A site that mixes acidic side chains, a hydrophobic patch and exposed loop backbone poses a chemical problem: a binder must cover the nonpolar surface while supplying partners for the polar groups that it shields from water. Here such a site lay on an acetyltransferase (GNAT) domain-containing protein from Alphaproteobacteria, and the binder was a three-helix miniprotein of 69 residues. All structures and outcomes were computed, with effects judged from interface scores rather than by experiment.

Target sequence: MLSDRIVLRRAGENDRAALNALTQASAAYRGPYRAMLDGYVISEAQIAEDIFVLAERAGKILGYYSLTTTPAPELDLLFVANEAQGSGVGAALIADLKREAAARGIRAIKIISHPPAQAFYERMGARVVGQEPASGPVSWTRPILELTVSDERSGDRHVRGDIARQGDA

Starting binder: MMTIEEKFEKLDEMSERARKLYDRYKAEGDEELKKELRRALSKMSRFLWRHGGNPEVNEKGNAFIAEFE

Predicted starting complex, target first:
């Protein structure tokens, strides 16, 4: 019997095509927001350089995030498959993001939020700290959020995060 | 607010820097140059996510990145 729990694991080049397909199919970017997706591609360099983590269940990819750490910590991408909306995948991804950040000594993560996603990030504990101005085809402002990361897991508590990320191959 | 012309200028700057890193890596074989190139290309990808949103900008940027991957 395949596991039906959500499993987190580091994504790599072998996952890139699937992550690009998931991104381009996103209904969260309907209407004028679609301009952000048109022609965007996760590159080989990007997936190799940045921290990409995907969530899967029974071998099906349900979502992913990317974390950049230079010049400063930022949640760059976060996408959940249309059929997995409202199922806890987004929360699982944010929980993993916090674990990954804590392991790296990161205390705060910047998020330039897709406007419809602002409420989700706020429920996850992020706070509005500014607004990103409109820029070219992106004809709307986007909230700038800060997600604080707790350091309650100091010491050798990495096992929980590693187990959750390994998956049930 | 960055105009589309400014976005193309920024892409040209990033592409020129990436091209210089690539040429040096080919000439010297230094693995640190390969890592620098990867970081430069990743930065271009993130720029396209933040500031693209226009098919022509994204097409040009993706073409630059593909030259080195």

Each round mutated the reference, meaning the best binder so far, and was compared with it.

## Round 1: K20E/W49L/E69R

Binder Trp49, on helix 2, lay against target Tyr29, Met36, Leu37, Tyr40, Leu77 and Phe79 and hydrogen-bonded to the Asp76 backbone. Binder Glu69 bonded to the backbone of target Glu44 and Ala45, while binder Lys20 had no stable contact.

The triple mutant was far inferior by the score and could not be placed reliably on the target. Losing the large indole ring was one plausible cause, but the three mutations could not be separated.

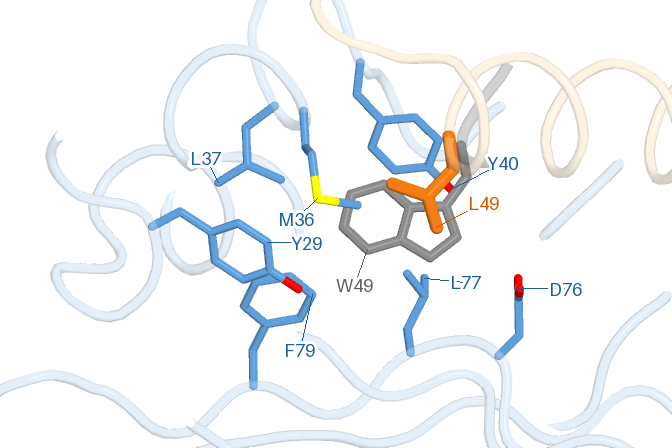
W49L among target Tyr29, Met36, Leu37 and Tyr40, with the old side chain gray, the new one orange and target residues blue. The close-ups each come from a single predicted structure, whose polar contacts are dashed; only those that persist from model to model count as bonds in the text.

## Round 2: N58Q/N62P/E69I

All three original side chains hydrogen-bonded to target backbone: Asn58 to Asp38, Asn62 to Gly39, and Glu69 to Glu44 and Ala45.

The modelled interface deteriorated sharply, leaving no dependable binding mode. Proline may have distorted helix 3, and isoleucine had no polar group to take over the bonds of glutamate.

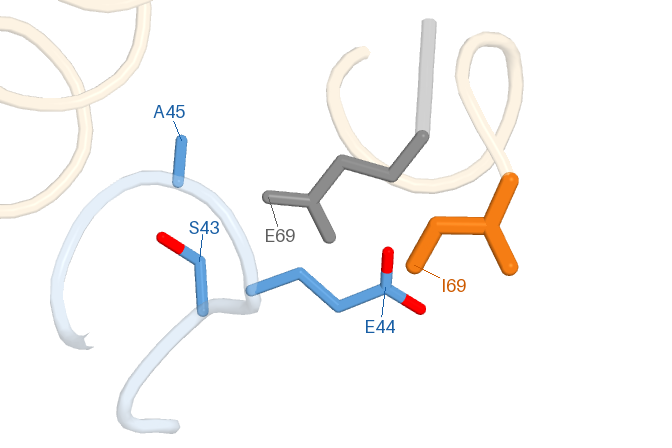
E69I near target Ser43, Glu44 and Ala45, with the variant laid onto the reference pose.

## Round 3: W49L

This time binder Trp49, which filled the target's hydrophobic patch, was the only residue changed.

The result was a much poorer predicted binder with an uncertain placement. In the starting background, this mutation was therefore enough to upset the model, probably because leucine covered less surface and lacked the indole hydrogen-bond donor.

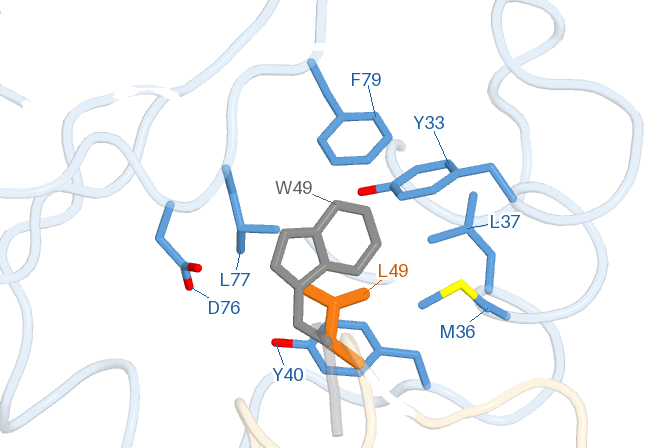
W49L beside target Met36, Leu37, Tyr40, Leu77 and Phe79.

## Round 4: M1G/L48G/W49L

The same replacement of Trp49 came with two glycines. Binder Met1 had rested on target Ala134 and Ser135, and binder Leu48 had only grazed target Tyr40.

This combination was far superior by the score and became the reference. Leu49 packed against target Met36, Leu37 and Tyr40, while the glycines made little or no contact. Binder Ser45 gained hydrogen bonds to the backbone of target Val41 and Ser43, and the binder's Met2 backbone bonded to target Ser135. Removing bulk may have let the binder settle into a position that suited leucine. The lesson was that a mutation's effect depended on its background.

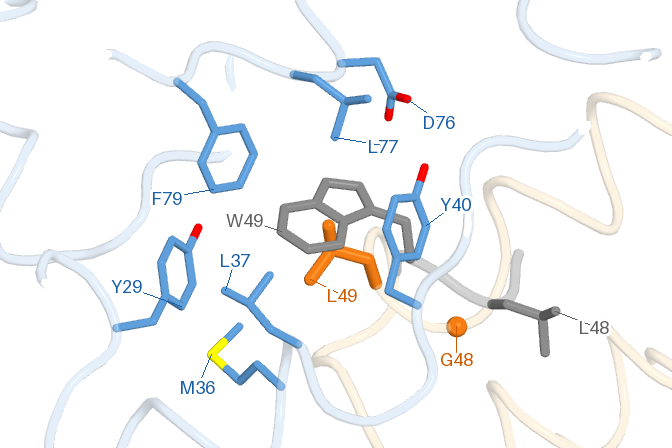
W49L and L48G facing target Tyr29, Met36, Leu37 and Tyr40.

## Round 5: S45A/L49K/H51Q

Binder Ser45 hydrogen-bonded to target Val41, Ser43 and Gln46. Binder Leu49 occupied the hydrophobic patch, and the backbone of binder His51 bonded to target Ser135.

Together the mutations were predicted to be very harmful, and no reliable complex emerged. Deleting a well-connected hydroxyl and pushing a charge into nonpolar surroundings were both likely costs, though neither was tested alone.

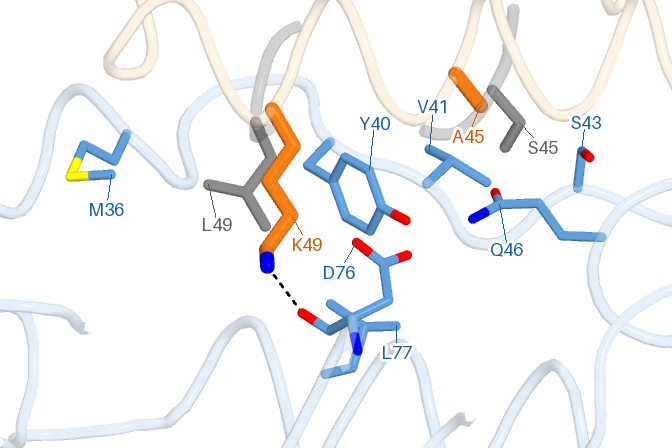
L49K and S45A with target Met36, Tyr40, Val41, Ser43 and Gln46.

## Round 6: H51Y

Binder His51, at the end of helix 2, reached target Ser135 through its backbone.

Tyrosine there gave a poorer predicted binder. The backbone hydrogen bond survived, so the contacts did not explain the decline.

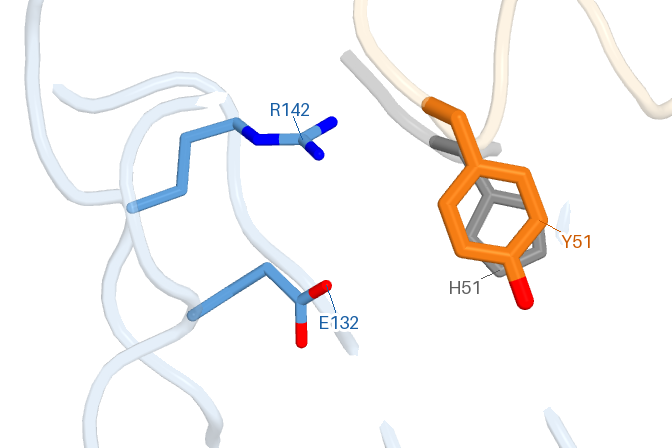
H51Y near target Glu132 and Arg142.

## Round 7: G52M

Binder Gly52, in the loop after helix 2, lightly brushed target Met36, Val138 and Arg142.

With methionine, the modelled interface deteriorated greatly and the binder's position became uncertain. There may have been no room for a side chain, or the turn may have needed backbone angles that glycine adopts most easily.

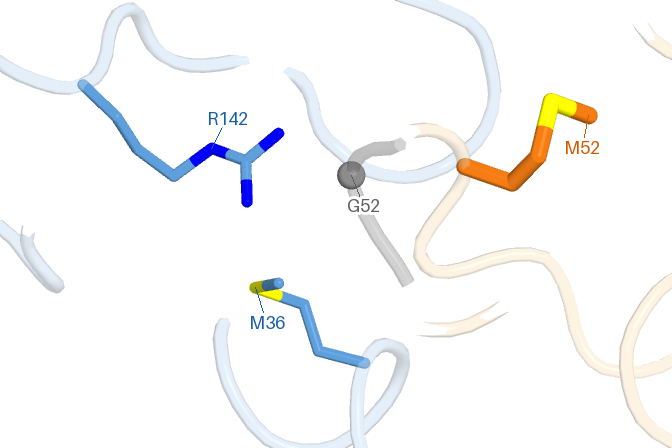
G52M beside target Met36 and Arg142.

## Round 8: I4L

Binder Ile4, on helix 1, had no persistent contact with the target.

Its exchange for leucine was predicted to be harmless but offered no gain, so it was not kept. Leu4 just reached target Gly136, and binder Lys7 picked up packing and a hydrogen bond at target Ser135. Added contacts thus did not guarantee a better design.

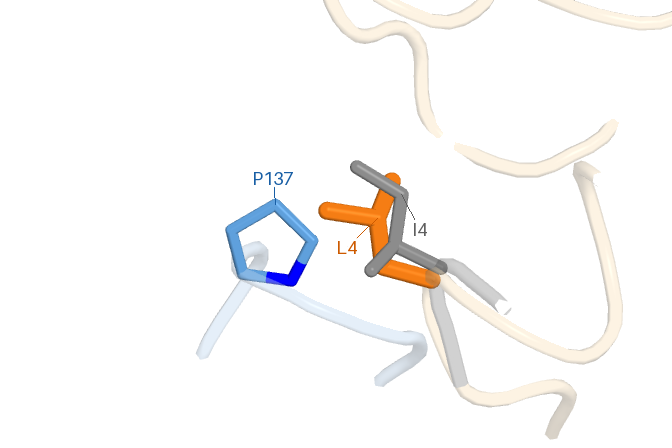
I4L next to target Pro137.

## Round 9: R46H/R50E/H51N

Binder Arg46 and Arg50 formed salt bridges with target Asp50 and Glu74, respectively, although Arg50 also lay near the positive target Lys110. Binder His51 made its backbone bond to target Ser135.

By the score, the variant was far inferior, and it lacked a trustworthy pose. Removing two positive charges and adding a negative one probably suited this largely acidic surface badly, but the share of each mutation remained unknown.

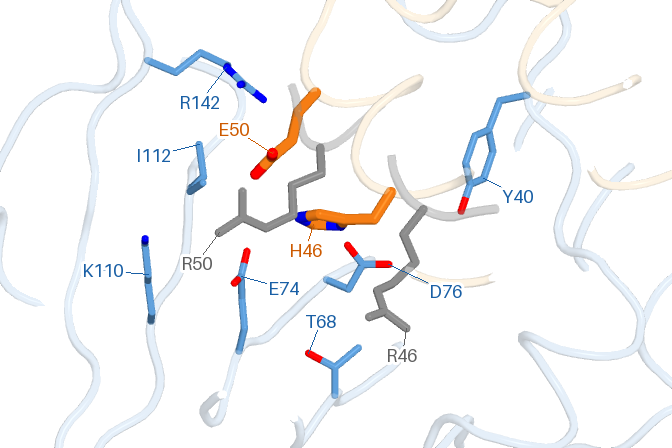
R46H and R50E, overlaid on the reference pose, near target Glu74, Asp76 and Lys110.

## Round 10: G1M

This mutation restored the binder's original methionine where Gly1 skimmed target Pro133, Ala134 and Ser135.

The reversal was predicted to be harmful. Met1 again packed against target Ala134 and Ser135, but the backbone bond from binder Met2 to Ser135 disappeared, suggesting that glycine helped by permitting that bond. This variant still had a defined pose and differed from that of round 3 only by L48G, so Gly48 apparently helped to accommodate Leu49.

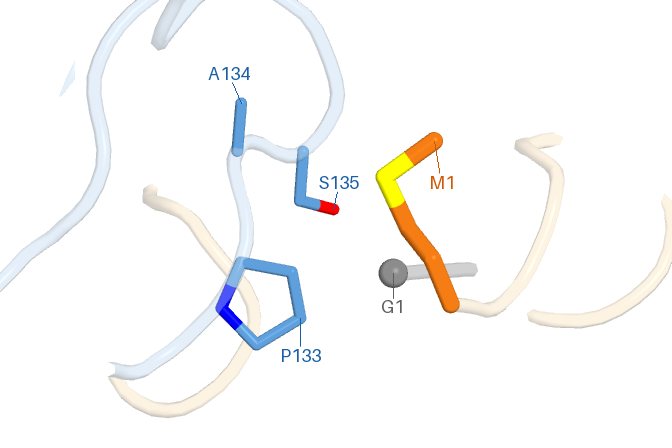
G1M against target Pro133, Ala134 and Ser135.

## Round 11: G52W

Tryptophan replaced binder Gly52, at the edge of contact with target Met36, Val138 and Arg142.

A much poorer predicted binder resulted, with no convincing placement. Like methionine, the aromatic side chain probably crowded the target or strained the loop.

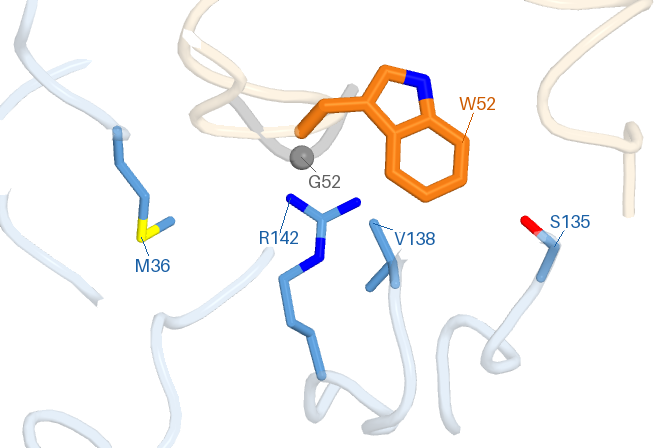
G52W among target Met36, Ser135, Val138 and Arg142.

## Round 12: S42A

Binder Ser42, on helix 2, sat against target Gln46 and Glu49 and hydrogen-bonded to target Asp50.

The modelled interface improved, and this variant became the reference. Ala42 kept the packing without the hydrogen bond. Farther away, binder Ile4 now touched target Pro137, and binder Lys7 packed against target Ser135 and bonded to its backbone. Alanine favors helices more than serine does and is cheaper to remove from water, which may have outweighed the lost bond.

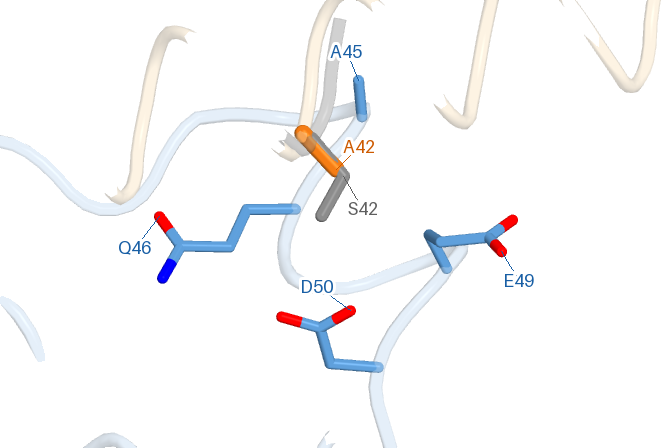
S42A facing target Ala45, Gln46, Glu49 and Asp50.

## Round 13: I4L/G52M/A66G

In the new reference, binder Ile4 rested on target Pro137, and binder Gly52 grazed target Met36, Pro137, Val138 and Arg142. Binder Ala66 had no lasting contact.

The set was predicted to be very harmful and yielded no reliable pose. G52M was the leading suspect, since it had done the same to the previous reference on its own.

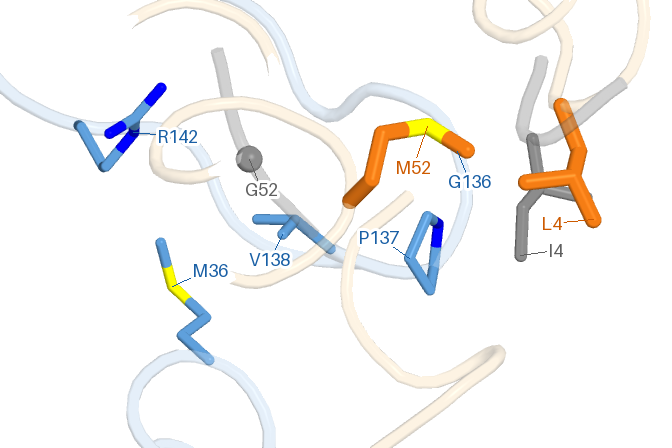
G52M and I4L, overlaid on the reference pose, near target Met36, Pro137 and Arg142.

## Round 14: A66G

Binder Ala66, on helix 3 and without a steady target partner, was now changed alone.

The glycine variant was inferior by the score. Gly66 made no stable contact either, but packing was lost between binder Ile4 and target Pro137 and between binder Arg50 and target Ile112. The binder's Leu49 backbone also lost a bond to target Arg142, although binder Arg46 gained packing against target Asp50. Glycine may have loosened the helix and shifted the bundle.

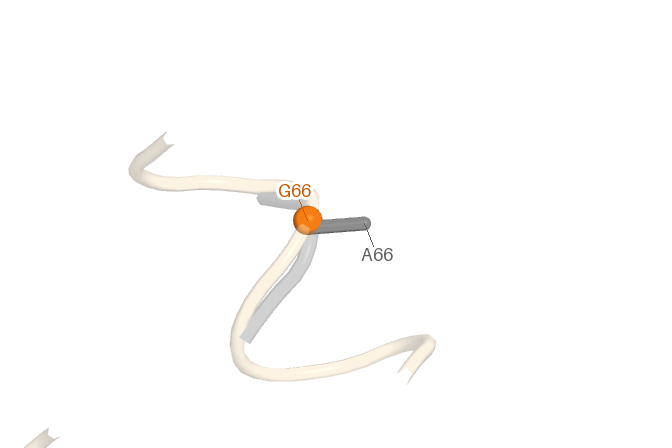
A66G, with no target residue close enough to be drawn.

## Round 15: A42Y/S45N/N54Q

Binder Ala42 lay against target Gln46 and Glu49, binder Ser45 bonded to target Val41, Ser43 and Gln46, and binder Asn54 touched target Pro137.

The modelled interface deteriorated severely, and the complex was no longer well defined. Every mutation added bulk, and crowding at positions 42 and 45 seemed a reasonable, though unproven, explanation.

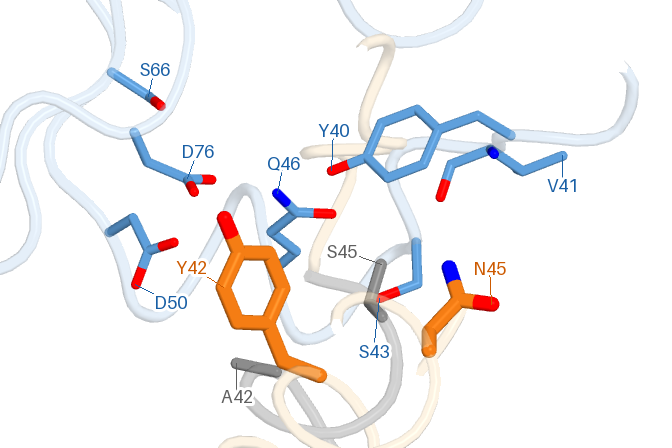
S45N and A42Y, overlaid on the reference pose, near target Val41, Ser43, Gln46 and Asp50.

## Round 16: R38Y/R50P/G53D

Binder Arg38 formed a salt bridge with target Glu49, as binder Arg50 did with target Glu74. Binder Gly53 made glancing contact with target Ala35, Met36, Pro137 and Val138.

This variant was a far poorer predicted binder and could not be positioned with confidence. Two lost salt bridges, a proline in helix 2 and a new charge in the loop could each have contributed.

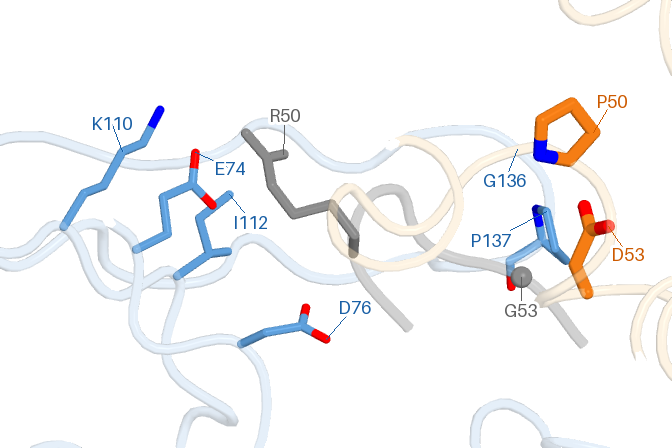
R50P and G53D, overlaid on the reference pose, near target Glu74, Ile112 and Pro137.

## Round 17: I4F/L49Y/N58Y

Binder Ile4 touched target Pro137, and binder Leu49 covered target Met36, Leu37 and Tyr40. Binder Asn58 hydrogen-bonded to the backbone of target Met36 and Asp38.

The three aromatic replacements were together inferior by the score. Tyr49 reached target Leu77 and Phe79 and bonded to Tyr29. Tyr58 spread along target Met36 to Tyr40 but lacked the Asp38 bond, and Phe4 found no steady partner. Binder Met2, Lys7 and Asn62 also lost contacts, so the larger rings may have gained local packing at the expense of the overall fit.

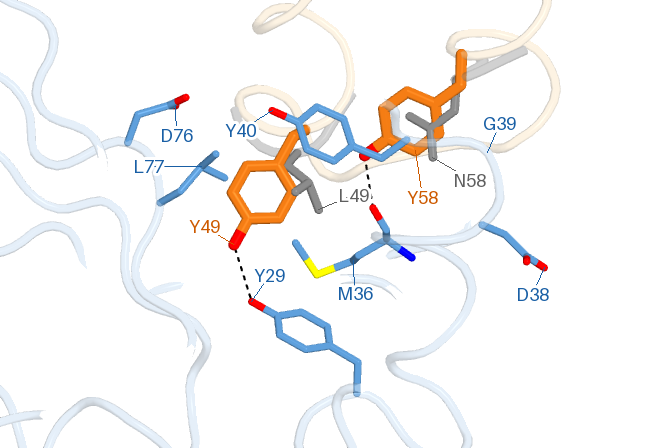
L49Y and N58Y with target Tyr29, Met36, Asp38, Tyr40 and Leu77.

## Round 18: K7L

Binder Lys7, on helix 1, packed against target Ser135 and hydrogen-bonded to both its backbone and its side chain.

Leucine was predicted to be harmful. It made no stable target contact, binder Ile4 left target Pro137, and binder Leu49 lost its contacts with target Leu37 and Arg142. The lysine amine had probably helped to hold the binder against this target loop, which a shorter nonpolar side chain could not do.

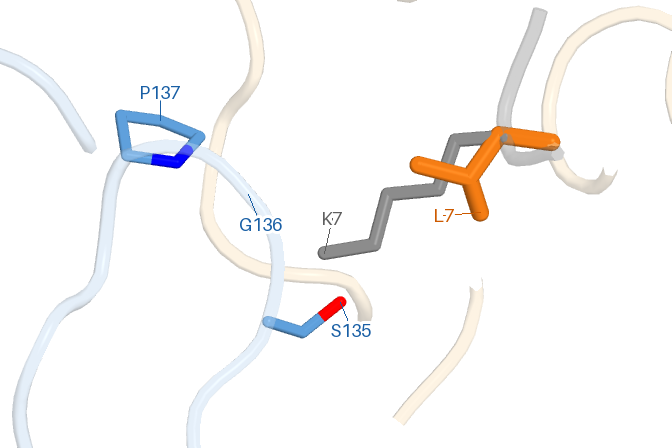
K7L near target Ser135, Gly136 and Pro137.

## The resulting design

The best design came from round 12 and carried M1G/S42A/L48G/W49L. It was far superior to the start by the score, and its interface was predicted with confidence.

Final binder: GMTIEEKFEKLDEMSERARKLYDRYKAEGDEELKKELRRALAKMSRFGLRHGGNPEVNEKGNAFIAEFE

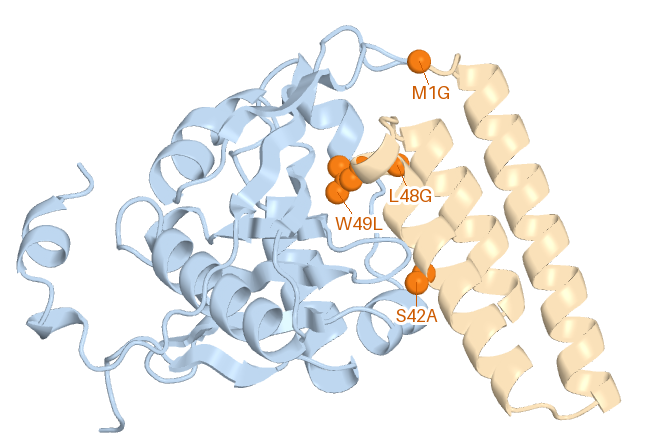
The whole final complex, with the target pale blue, the binder pale orange and the side chains that differ from the start as orange spheres.

The predictions favored a closely seated helix 2 as the core of the interface. On the binder, this meant small Ala42, a Ser45 hydroxyl bonding to target Val41, Ser43 and Gln46, and nonpolar Leu49, accompanied by Gly48, on target Met36, Leu37 and Tyr40. Binder Arg38, Arg39, Arg46 and Arg50 matched the acidic target Glu49, Asp50 and Glu74, although none was tested singly.

Around this core, the favored design met exposed target backbone with polar groups: binder Asn58 and Asn62 along target Met36 to Gly39, and binder Lys7 at target Ser135. Glycine was preferred at binder positions 1 and 52, histidine over tyrosine at 51, and alanine over glycine at 66.

The predictions argued against bulk at binder position 52, leucine at 7, and W49L without its accompanying changes. Less directly, the combined mutations warned against prolines in the contacting helices, loss of the arginines, a charge at 49 and larger side chains at 42 and 45.